# Stepwise mutation of a nanobody against an antibiotic biosynthesis monooxygenase

The target was an antibiotic biosynthesis monooxygenase from Euryarchaeota.

Target sequence: MIREGVIFAFGYFTVNAGREEQFLEKWQQFAQWTLNHAKGARWMYIVRDNDDPRLFVAFGPWESQESIAEWRQSSKFRAAFAELSALCDRIEEGTMTEVNHVKR

Starting nanobody, numbered sequentially rather than by an antibody scheme: QVQLQESGGGLVQAGGSLRLSCAASGRTFSLLQMGWFRQAPGKEREFVAAINGLSDVTYDADSVKGRFAISRDNAKNTVYLQMNSLKPEDTAVYYCAAARAYYKNLKPEDVDYWGQGTQVTVSS

Binding was never measured, and all structures and outcomes described here are computational predictions.

Step 1. Binder leucine 54, in CDR2, was changed to threonine. It had rested against target Arg72, Phe77, Phe81 and Glu93. Compared with the starting design, the first incumbent, predicted binding was far worse. No reliable pose emerged. Threonine was probably too short and polar to cover the two phenylalanines.

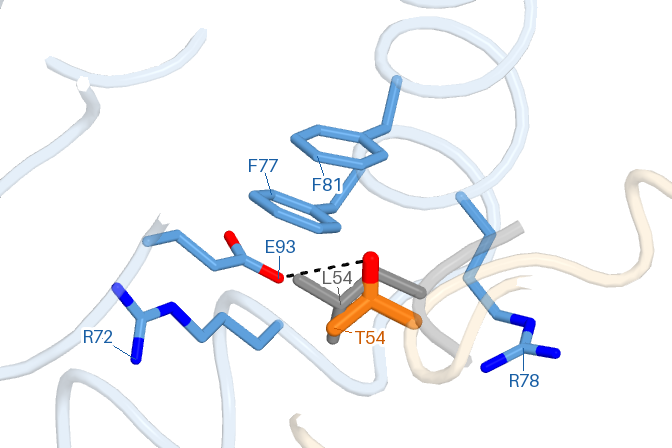
Leucine 54 to threonine near target Arg72, Phe77, Phe81 and Glu93, with the old side chain gray, the new one orange and target residues blue. Here and below, any dashes link polar atoms that lie close in one sampled model; the text counts only contacts that most of the models share.

Step 2. Binder serine 55, which lay against Phe81 and Ala82 on a target helix, was changed to leucine. Relative to the incumbent, modelled binding deteriorated. The variant could not be placed with confidence, suggesting little room for a larger side chain.

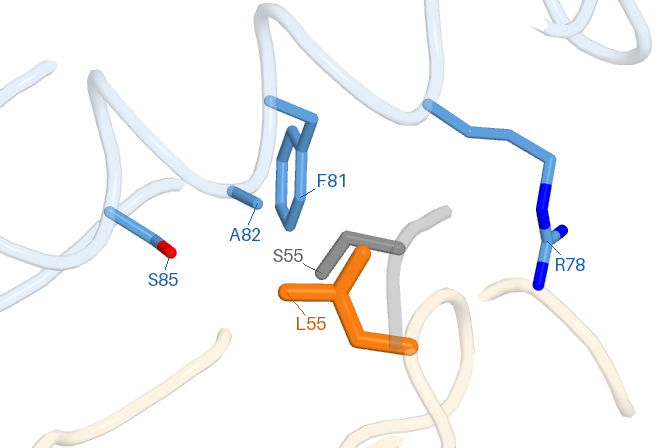
Serine 55 to leucine, with target Arg78, Phe81, Ala82 and Ser85.

Step 3. Binder leucine 32, a CDR1 residue without steady target contact, was changed to isoleucine. The mutation was predicted to strengthen binding greatly, and the variant became the incumbent. Ile32 only grazed target Glu93, but other contacts shifted. Binder Asn52 gained target Phe81, and binder Leu54 lost Arg72. Binder Tyr102 left Phe81 for target Ser85, hydrogen bonding to its backbone. The benefit was probably indirect, with the β-branched side chain seating neighbouring loops differently.

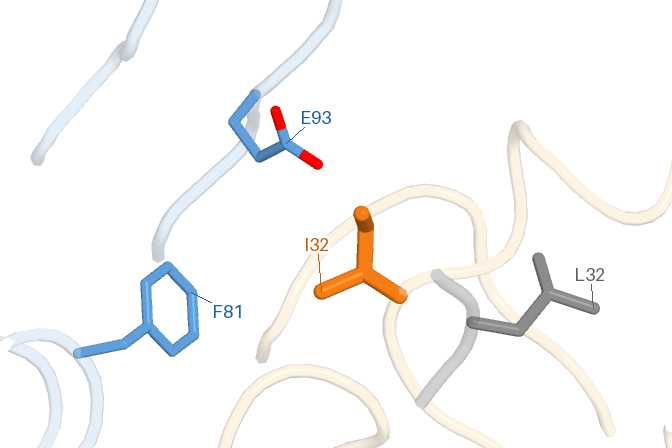
Leucine 32 to isoleucine, with target Phe81 and Glu93.

Step 4. Binder leucine 54, now touching target Phe77, Phe81 and Glu93, was changed to tyrosine. This made the predicted interaction neither stronger nor weaker, and the incumbent stayed. Tyr54 still covered both phenylalanines and hydrogen bonded to Glu93, while binder Tyr102 regained Phe81. A salt bridge between binder Asp56 and target Arg78 disappeared, perhaps offsetting those gains.

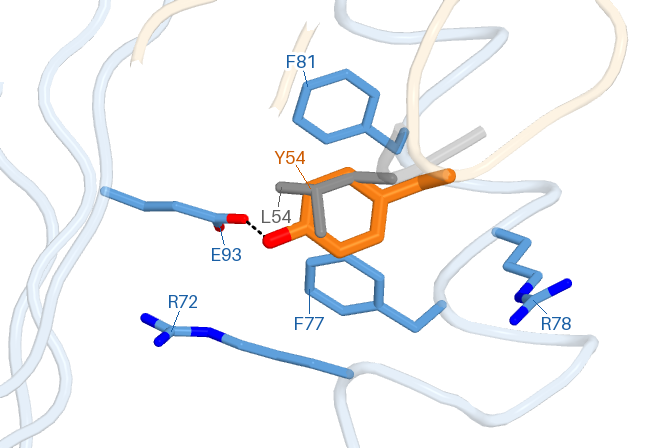
Leucine 54 to tyrosine, with target Arg72, Phe77, Phe81 and Glu93.

Step 5. Three CDR2 mutations were combined: asparagine 52 to aspartate, glycine 53 to leucine and leucine 54 to tyrosine. Asn52 had touched target Phe81, the Gly53 backbone had hydrogen bonded to Arg78, and Leu54 had met Phe77, Phe81 and Glu93. The variant's computed binding was stronger than the incumbent's, and all three mutations were carried forward. Asp52 only brushed Phe81 and Ser85, Leu53 made no steady contact, and Tyr54 kept the leucine's partners. Binder Tyr102 gained target Cys88. Tyrosine alone had been neutral, so the gain presumably required one or both of the other mutations.

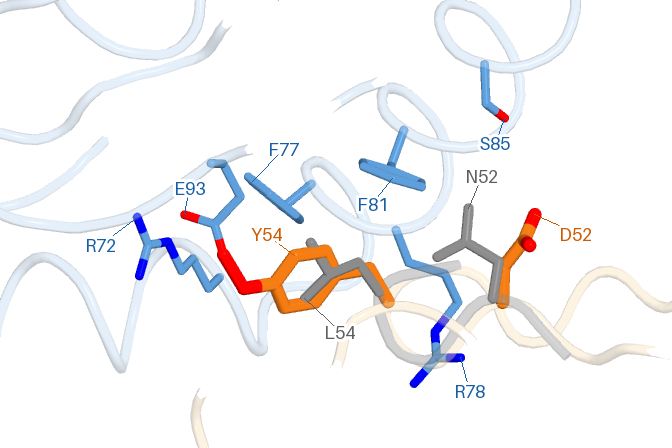
Leucine 54 to tyrosine and asparagine 52 to aspartate, with target Phe77, Arg78, Phe81, Ser85 and Glu93.

Step 6. Binder aspartate 56 was changed to histidine, tyrosine 103 to isoleucine and lysine 104 to tryptophan. Asp56 had formed a salt bridge with target Arg78. In CDR3, Tyr103 had lain against and hydrogen bonded to target Arg90, and Lys104 had rested on Asp89, pairing backbone to backbone. Predicted binding was worse than the incumbent's. His56 made no steady contact and Ile103 touched Arg90 without the hydrogen bond, whereas Trp104 preserved the Asp89 contacts. Binder Ala101 lost target Glu92, and binder Tyr102 lost Cys88. The missing polar bonds were plausible causes, though no mutation was isolated.

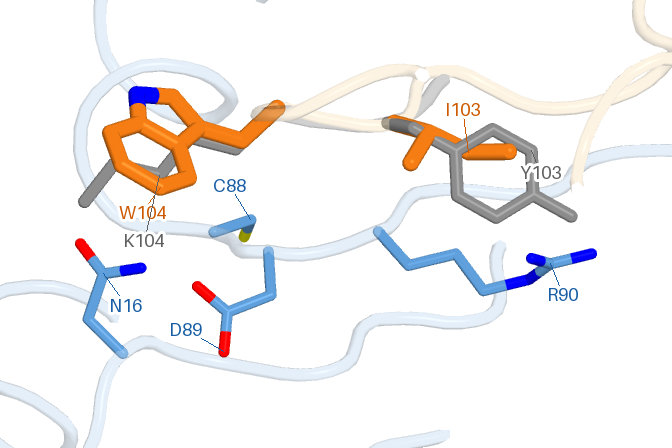
Lysine 104 to tryptophan and tyrosine 103 to isoleucine, with target Asn16, Cys88, Asp89 and Arg90.

Step 7. Binder serine 30, in CDR1 and without steady target contact, was changed to glycine. Modelled binding persisted essentially unchanged, and the incumbent was retained. Gly30 also stayed clear of the target, so the serine side chain appeared dispensable.

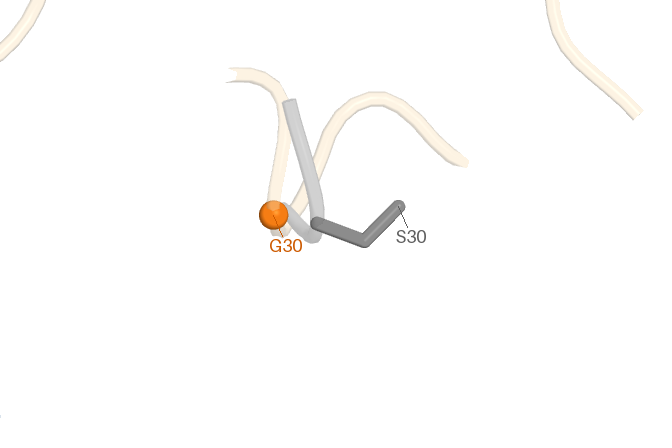
Serine 30 to glycine, with no target residue close enough to draw.

Step 8. Binder leucine 106, in CDR3 and without steady target contact, was changed to valine. The mutation left predicted binding about as it was and was not kept. Val106 likewise made no lasting contact, consistent with a position outside the interface.

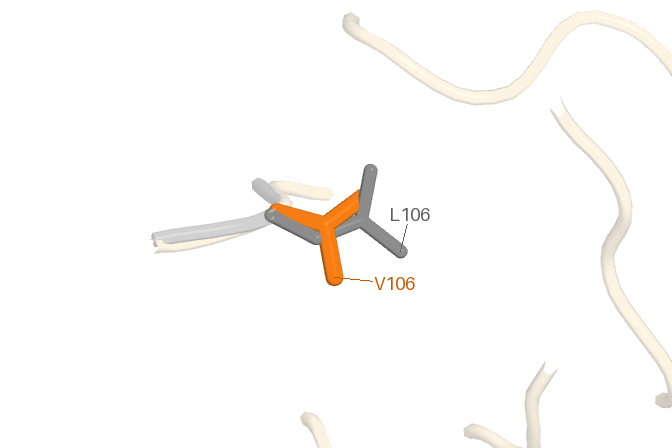
Leucine 106 to valine, with no target residue close enough to draw.

Step 9. Binder isoleucine 32, which by now rested against target Glu93, was changed to phenylalanine. Relative to the incumbent, this made the computed interaction much weaker. Phe32 had no steady target contact, and binder Tyr102 lost Cys88. The ring may have been too bulky to support the loop arrangement that isoleucine allowed.

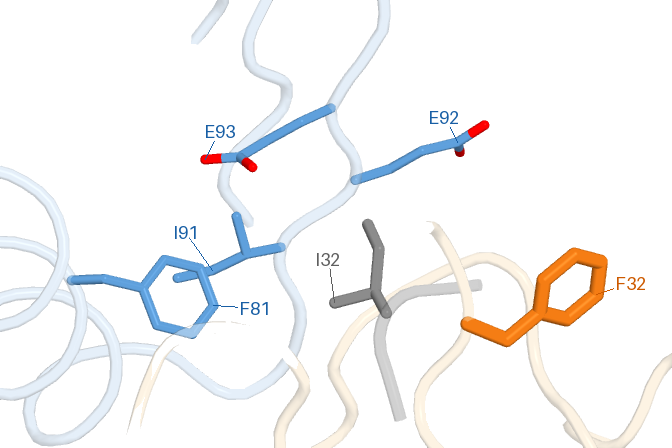
Isoleucine 32 to phenylalanine, with target Phe81, Ile91, Glu92 and Glu93.

Step 10. Binder tyrosine 54 was changed to proline, tyrosine 102 to lysine and lysine 104 to glutamate. Tyr54 had covered target Phe77, Phe81 and Glu93, and Lys104 had paired with Asp89. Tyr102 had touched target Phe81, Ser85, Cys88, Arg90 and Ile91, hydrogen bonding to the backbones of Ser85 and Ile91. This variant's predicted binding was far weaker than the incumbent's. No dependable pose was found. Removing both rings and placing a negative charge beside Asp89 could each have contributed.

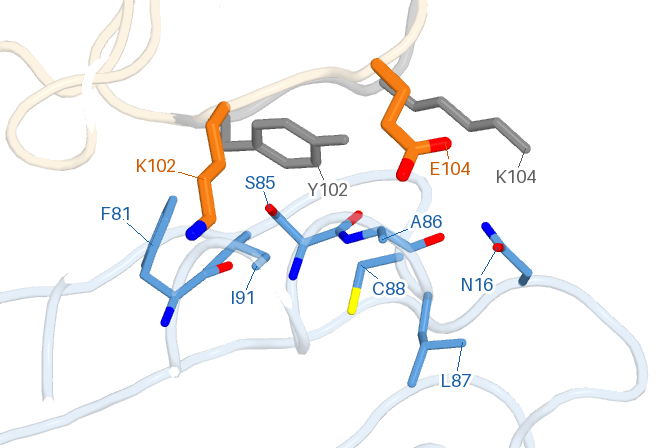
Tyrosine 102 to lysine and lysine 104 to glutamate, laid onto the earlier design's pose, with target Asn16, Phe81, Ser85, Cys88 and Ile91.

Step 11. Binder tyrosine 54, in contact with target Phe77, Phe81 and Glu93, was changed to phenylalanine. Predicted binding was roughly equivalent, and the incumbent kept its tyrosine. Phe54 met the same residues, suggesting that hydrophobic bulk mattered here and the hydroxyl added little.

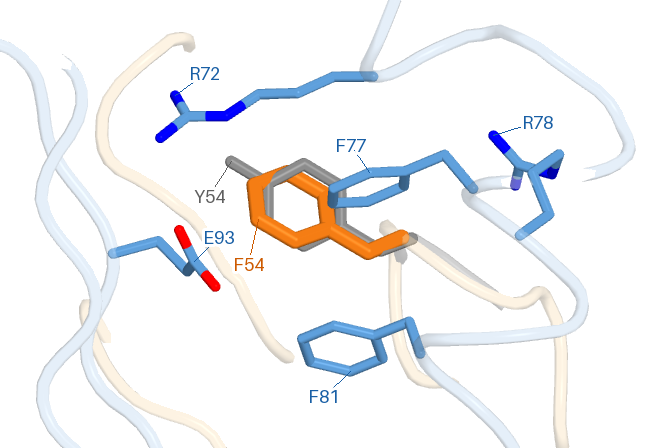
Tyrosine 54 to phenylalanine, with target Arg72, Phe77, Phe81 and Glu93.

Step 12. Binder serine 55 was changed to aspartate, aspartate 56 to glutamate and alanine 101 to isoleucine. Ser55 had touched target Phe81 and Ala82, Asp56 had formed the Arg78 salt bridge, and Ala101 had rested on Glu92. Modelled binding deteriorated sharply relative to the incumbent. The pose became uncertain. Every mutation enlarged an interface residue, so crowding was plausible, as was a penalty for charge beside Phe81, but these effects could not be separated.

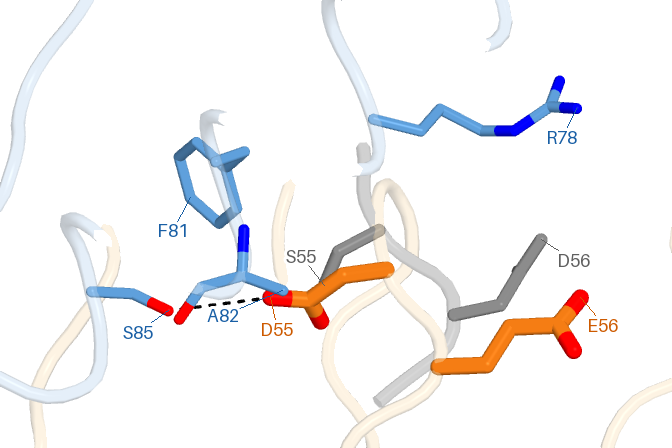
Serine 55 to aspartate and aspartate 56 to glutamate, with target Arg78, Phe81, Ala82 and Ser85.

Step 13. Binder tyrosine 103, which lay along target Arg90 and hydrogen bonded to it, was changed to proline. The mutation was predicted to weaken binding severely. The complex could not be modelled with confidence. Besides removing the ring and hydroxyl, proline probably distorted the backbone where its neighbours paired with the target strand at Asp89 and Ile91.

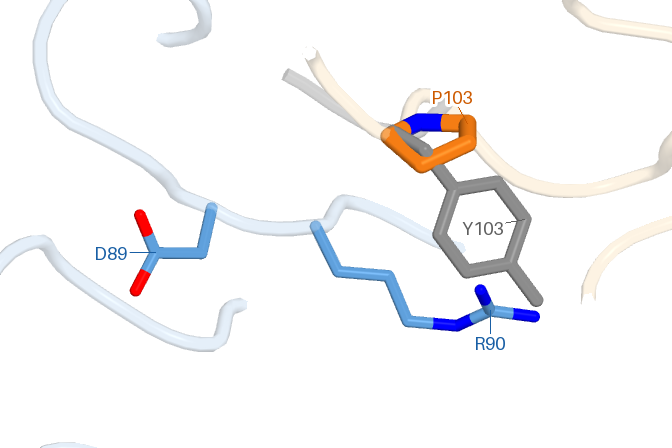
Tyrosine 103 to proline, with target Asp89 and Arg90.

Step 14. Binder phenylalanine 29, in CDR1 and without steady target contact, was changed to aspartate. This made the predicted interaction stronger, and the variant became the incumbent. Asp29 made no steady contact either, so the contacts did not explain the improvement.

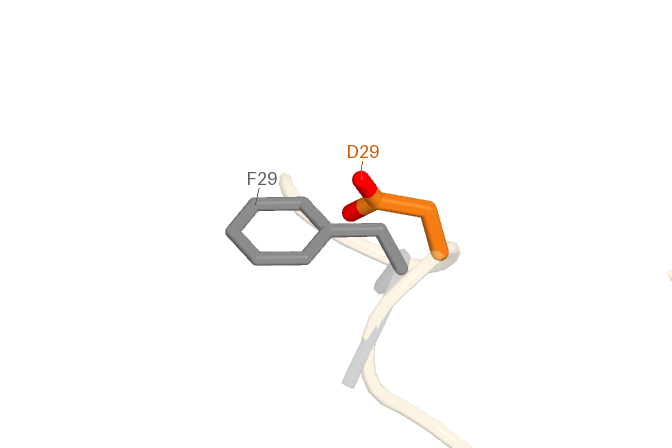
Phenylalanine 29 to aspartate, with no target residue close enough to draw.

Step 15. Binder serine 55 was changed to histidine. It had touched target Phe81 and Ala82, and its backbone now hydrogen bonded to Arg78. The variant's computed binding was much weaker than the incumbent's. His55 retained Phe81 and Ala82 but not the hydrogen bond. Binder Asp56 lost Arg78, salt bridge included, and binder Tyr102 lost Cys88. The larger side chain probably displaced CDR2 along the helix.

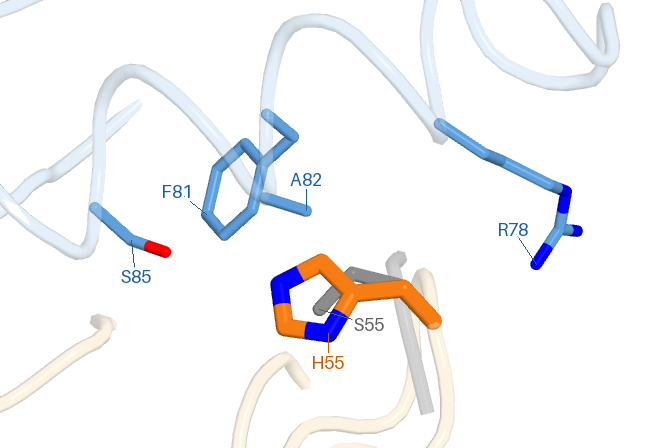
Serine 55 to histidine, with target Arg78, Phe81, Ala82 and Ser85.

Step 16. Binder isoleucine 32, resting against target Glu93, was changed to asparagine. Predicted binding was worse than the incumbent's. Asn32 only skimmed target Phe81, Ile91 and Glu93. Binder Ser55 lost its hydrogen bond to Arg78, Asp56 no longer lay against that arginine, and Tyr102 lost Cys88. Since leucine and phenylalanine had also fared worse, isoleucine's particular shape seemed to matter beyond its hydrophobicity.

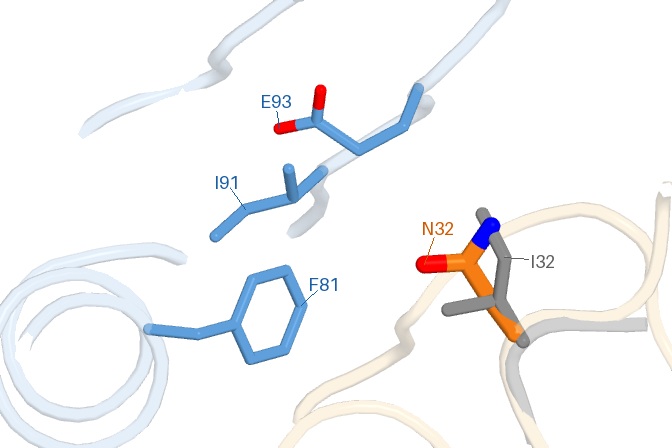
Isoleucine 32 to asparagine, with target Phe81, Ile91 and Glu93.

Step 17. Binder alanine 101, which sat against target Glu92, was changed to glycine. Relative to the incumbent, modelled binding deteriorated. Gly101 made only glancing contact with target Ile91 and Glu92. The backbone hydrogen bond to target Arg78 passed from binder Ser55 to Tyr54, and Asp56 no longer rested on that arginine. Removing the methyl group probably cost packing and loosened CDR3.

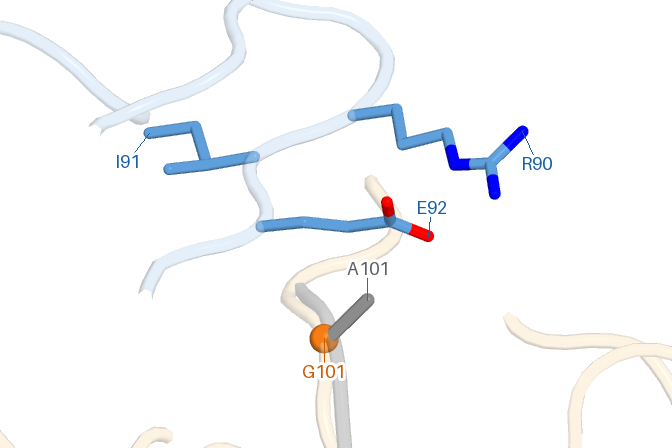
Alanine 101 to glycine, with target Arg90, Ile91 and Glu92.

Step 18. Binder serine 55, touching target Phe81 and Ala82 and bonded through its backbone to Arg78, was changed to isoleucine. The mutation was predicted to weaken binding greatly. Ile55 lay against all three residues, but the hydrogen bond vanished. Binder Asp56 lost its packing and salt bridge with Arg78, and binder Tyr54 lost Glu93. As with leucine and histidine, extra bulk appeared to disrupt the fit of CDR2.

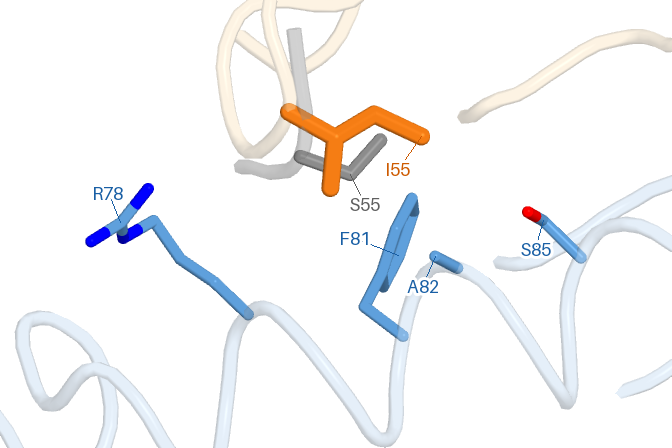
Serine 55 to isoleucine, with target Arg78, Phe81, Ala82 and Ser85.

Step 19. Binder tyrosine 54 was changed to leucine, serine 55 to isoleucine and tyrosine 102 to isoleucine. Tyr54 had touched target Arg72, Phe77, Phe81 and Glu93, and Ser55 had met Arg78, Phe81 and Ala82. Tyr102 had spanned Phe81, Ser85, Cys88, Arg90 and Ile91. Together the mutations made the predicted interaction far weaker than the incumbent's. Leu54 lost Arg72 and Phe77, Ile55 gained Phe77, and both backbones hydrogen bonded to Arg78. Ile102 kept only Phe81 and the backbone pairing with Ile91. Binder Lys104 gained hydrogen bonds to target Asn16 and the Ala86 backbone, while binder Ile32 lost Glu93 and Asp56 stopped resting on Arg78. Ile55 alone had been very damaging, so the cost of replacing either tyrosine remained unresolved.

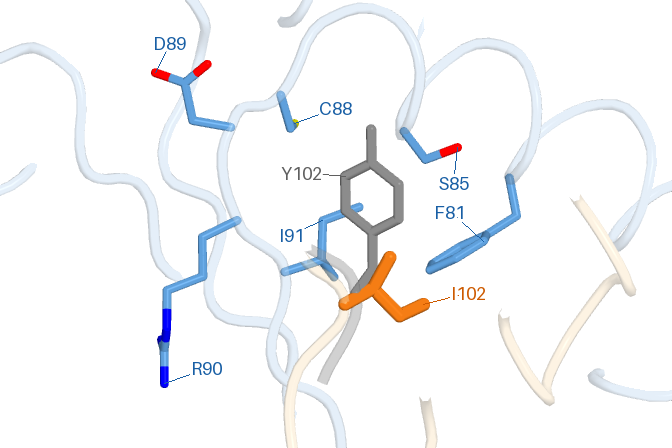
Tyrosine 102 to isoleucine, with target Phe81, Ser85, Cys88, Arg90 and Ile91.

The best design came from step 14 and carried Asp29, Ile32, Asp52, Leu53 and Tyr54. It was predicted to bind far better than the starting nanobody, with a confidently modelled interface.

Final sequence: QVQLQESGGGLVQAGGSLRLSCAASGRTDSLIQMGWFRQAPGKEREFVAAIDLYSDVTYDADSVKGRFAISRDNAKNTVYLQMNSLKPEDTAVYYCAAARAYYKNLKPEDVDYWGQGTQVTVSS

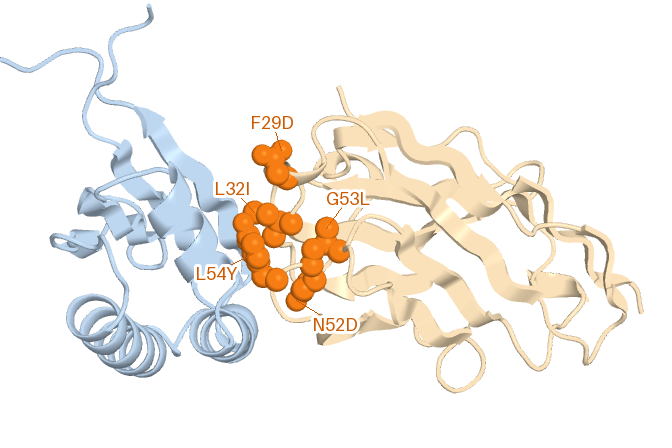
The final complex, with the target pale blue, the binder pale orange and side chains that differ from the start as orange spheres.

Against the target's helical surface, the predictions favored a large hydrophobic residue at binder position 54, covering Phe77 and Phe81. Leucine, tyrosine and phenylalanine all served. They favored a small serine at 55, close to target Phe81 and Ala82. The best model also placed binder Val57 on Ala82 and paired Asp56 with Arg78, although neither was tested alone.

Along the target strand from Asp89 to Glu93, the favored arrangement paired the backbones of binder residues 102 and 104 with Ile91 and Asp89. Binder Ala101 rested on Glu92, Tyr103 engaged Arg90, and Tyr102 bridged strand and helix, though it was replaced only alongside other mutations. Isoleucine was clearly preferred at binder position 32, beside target Glu93. Aspartate at 29 and the combined changes at 52 to 54 also helped, for less evident reasons.

The predictions argued against threonine at binder position 54, larger residues at 55, glycine at 101, proline at 103, and leucine, phenylalanine or asparagine at 32.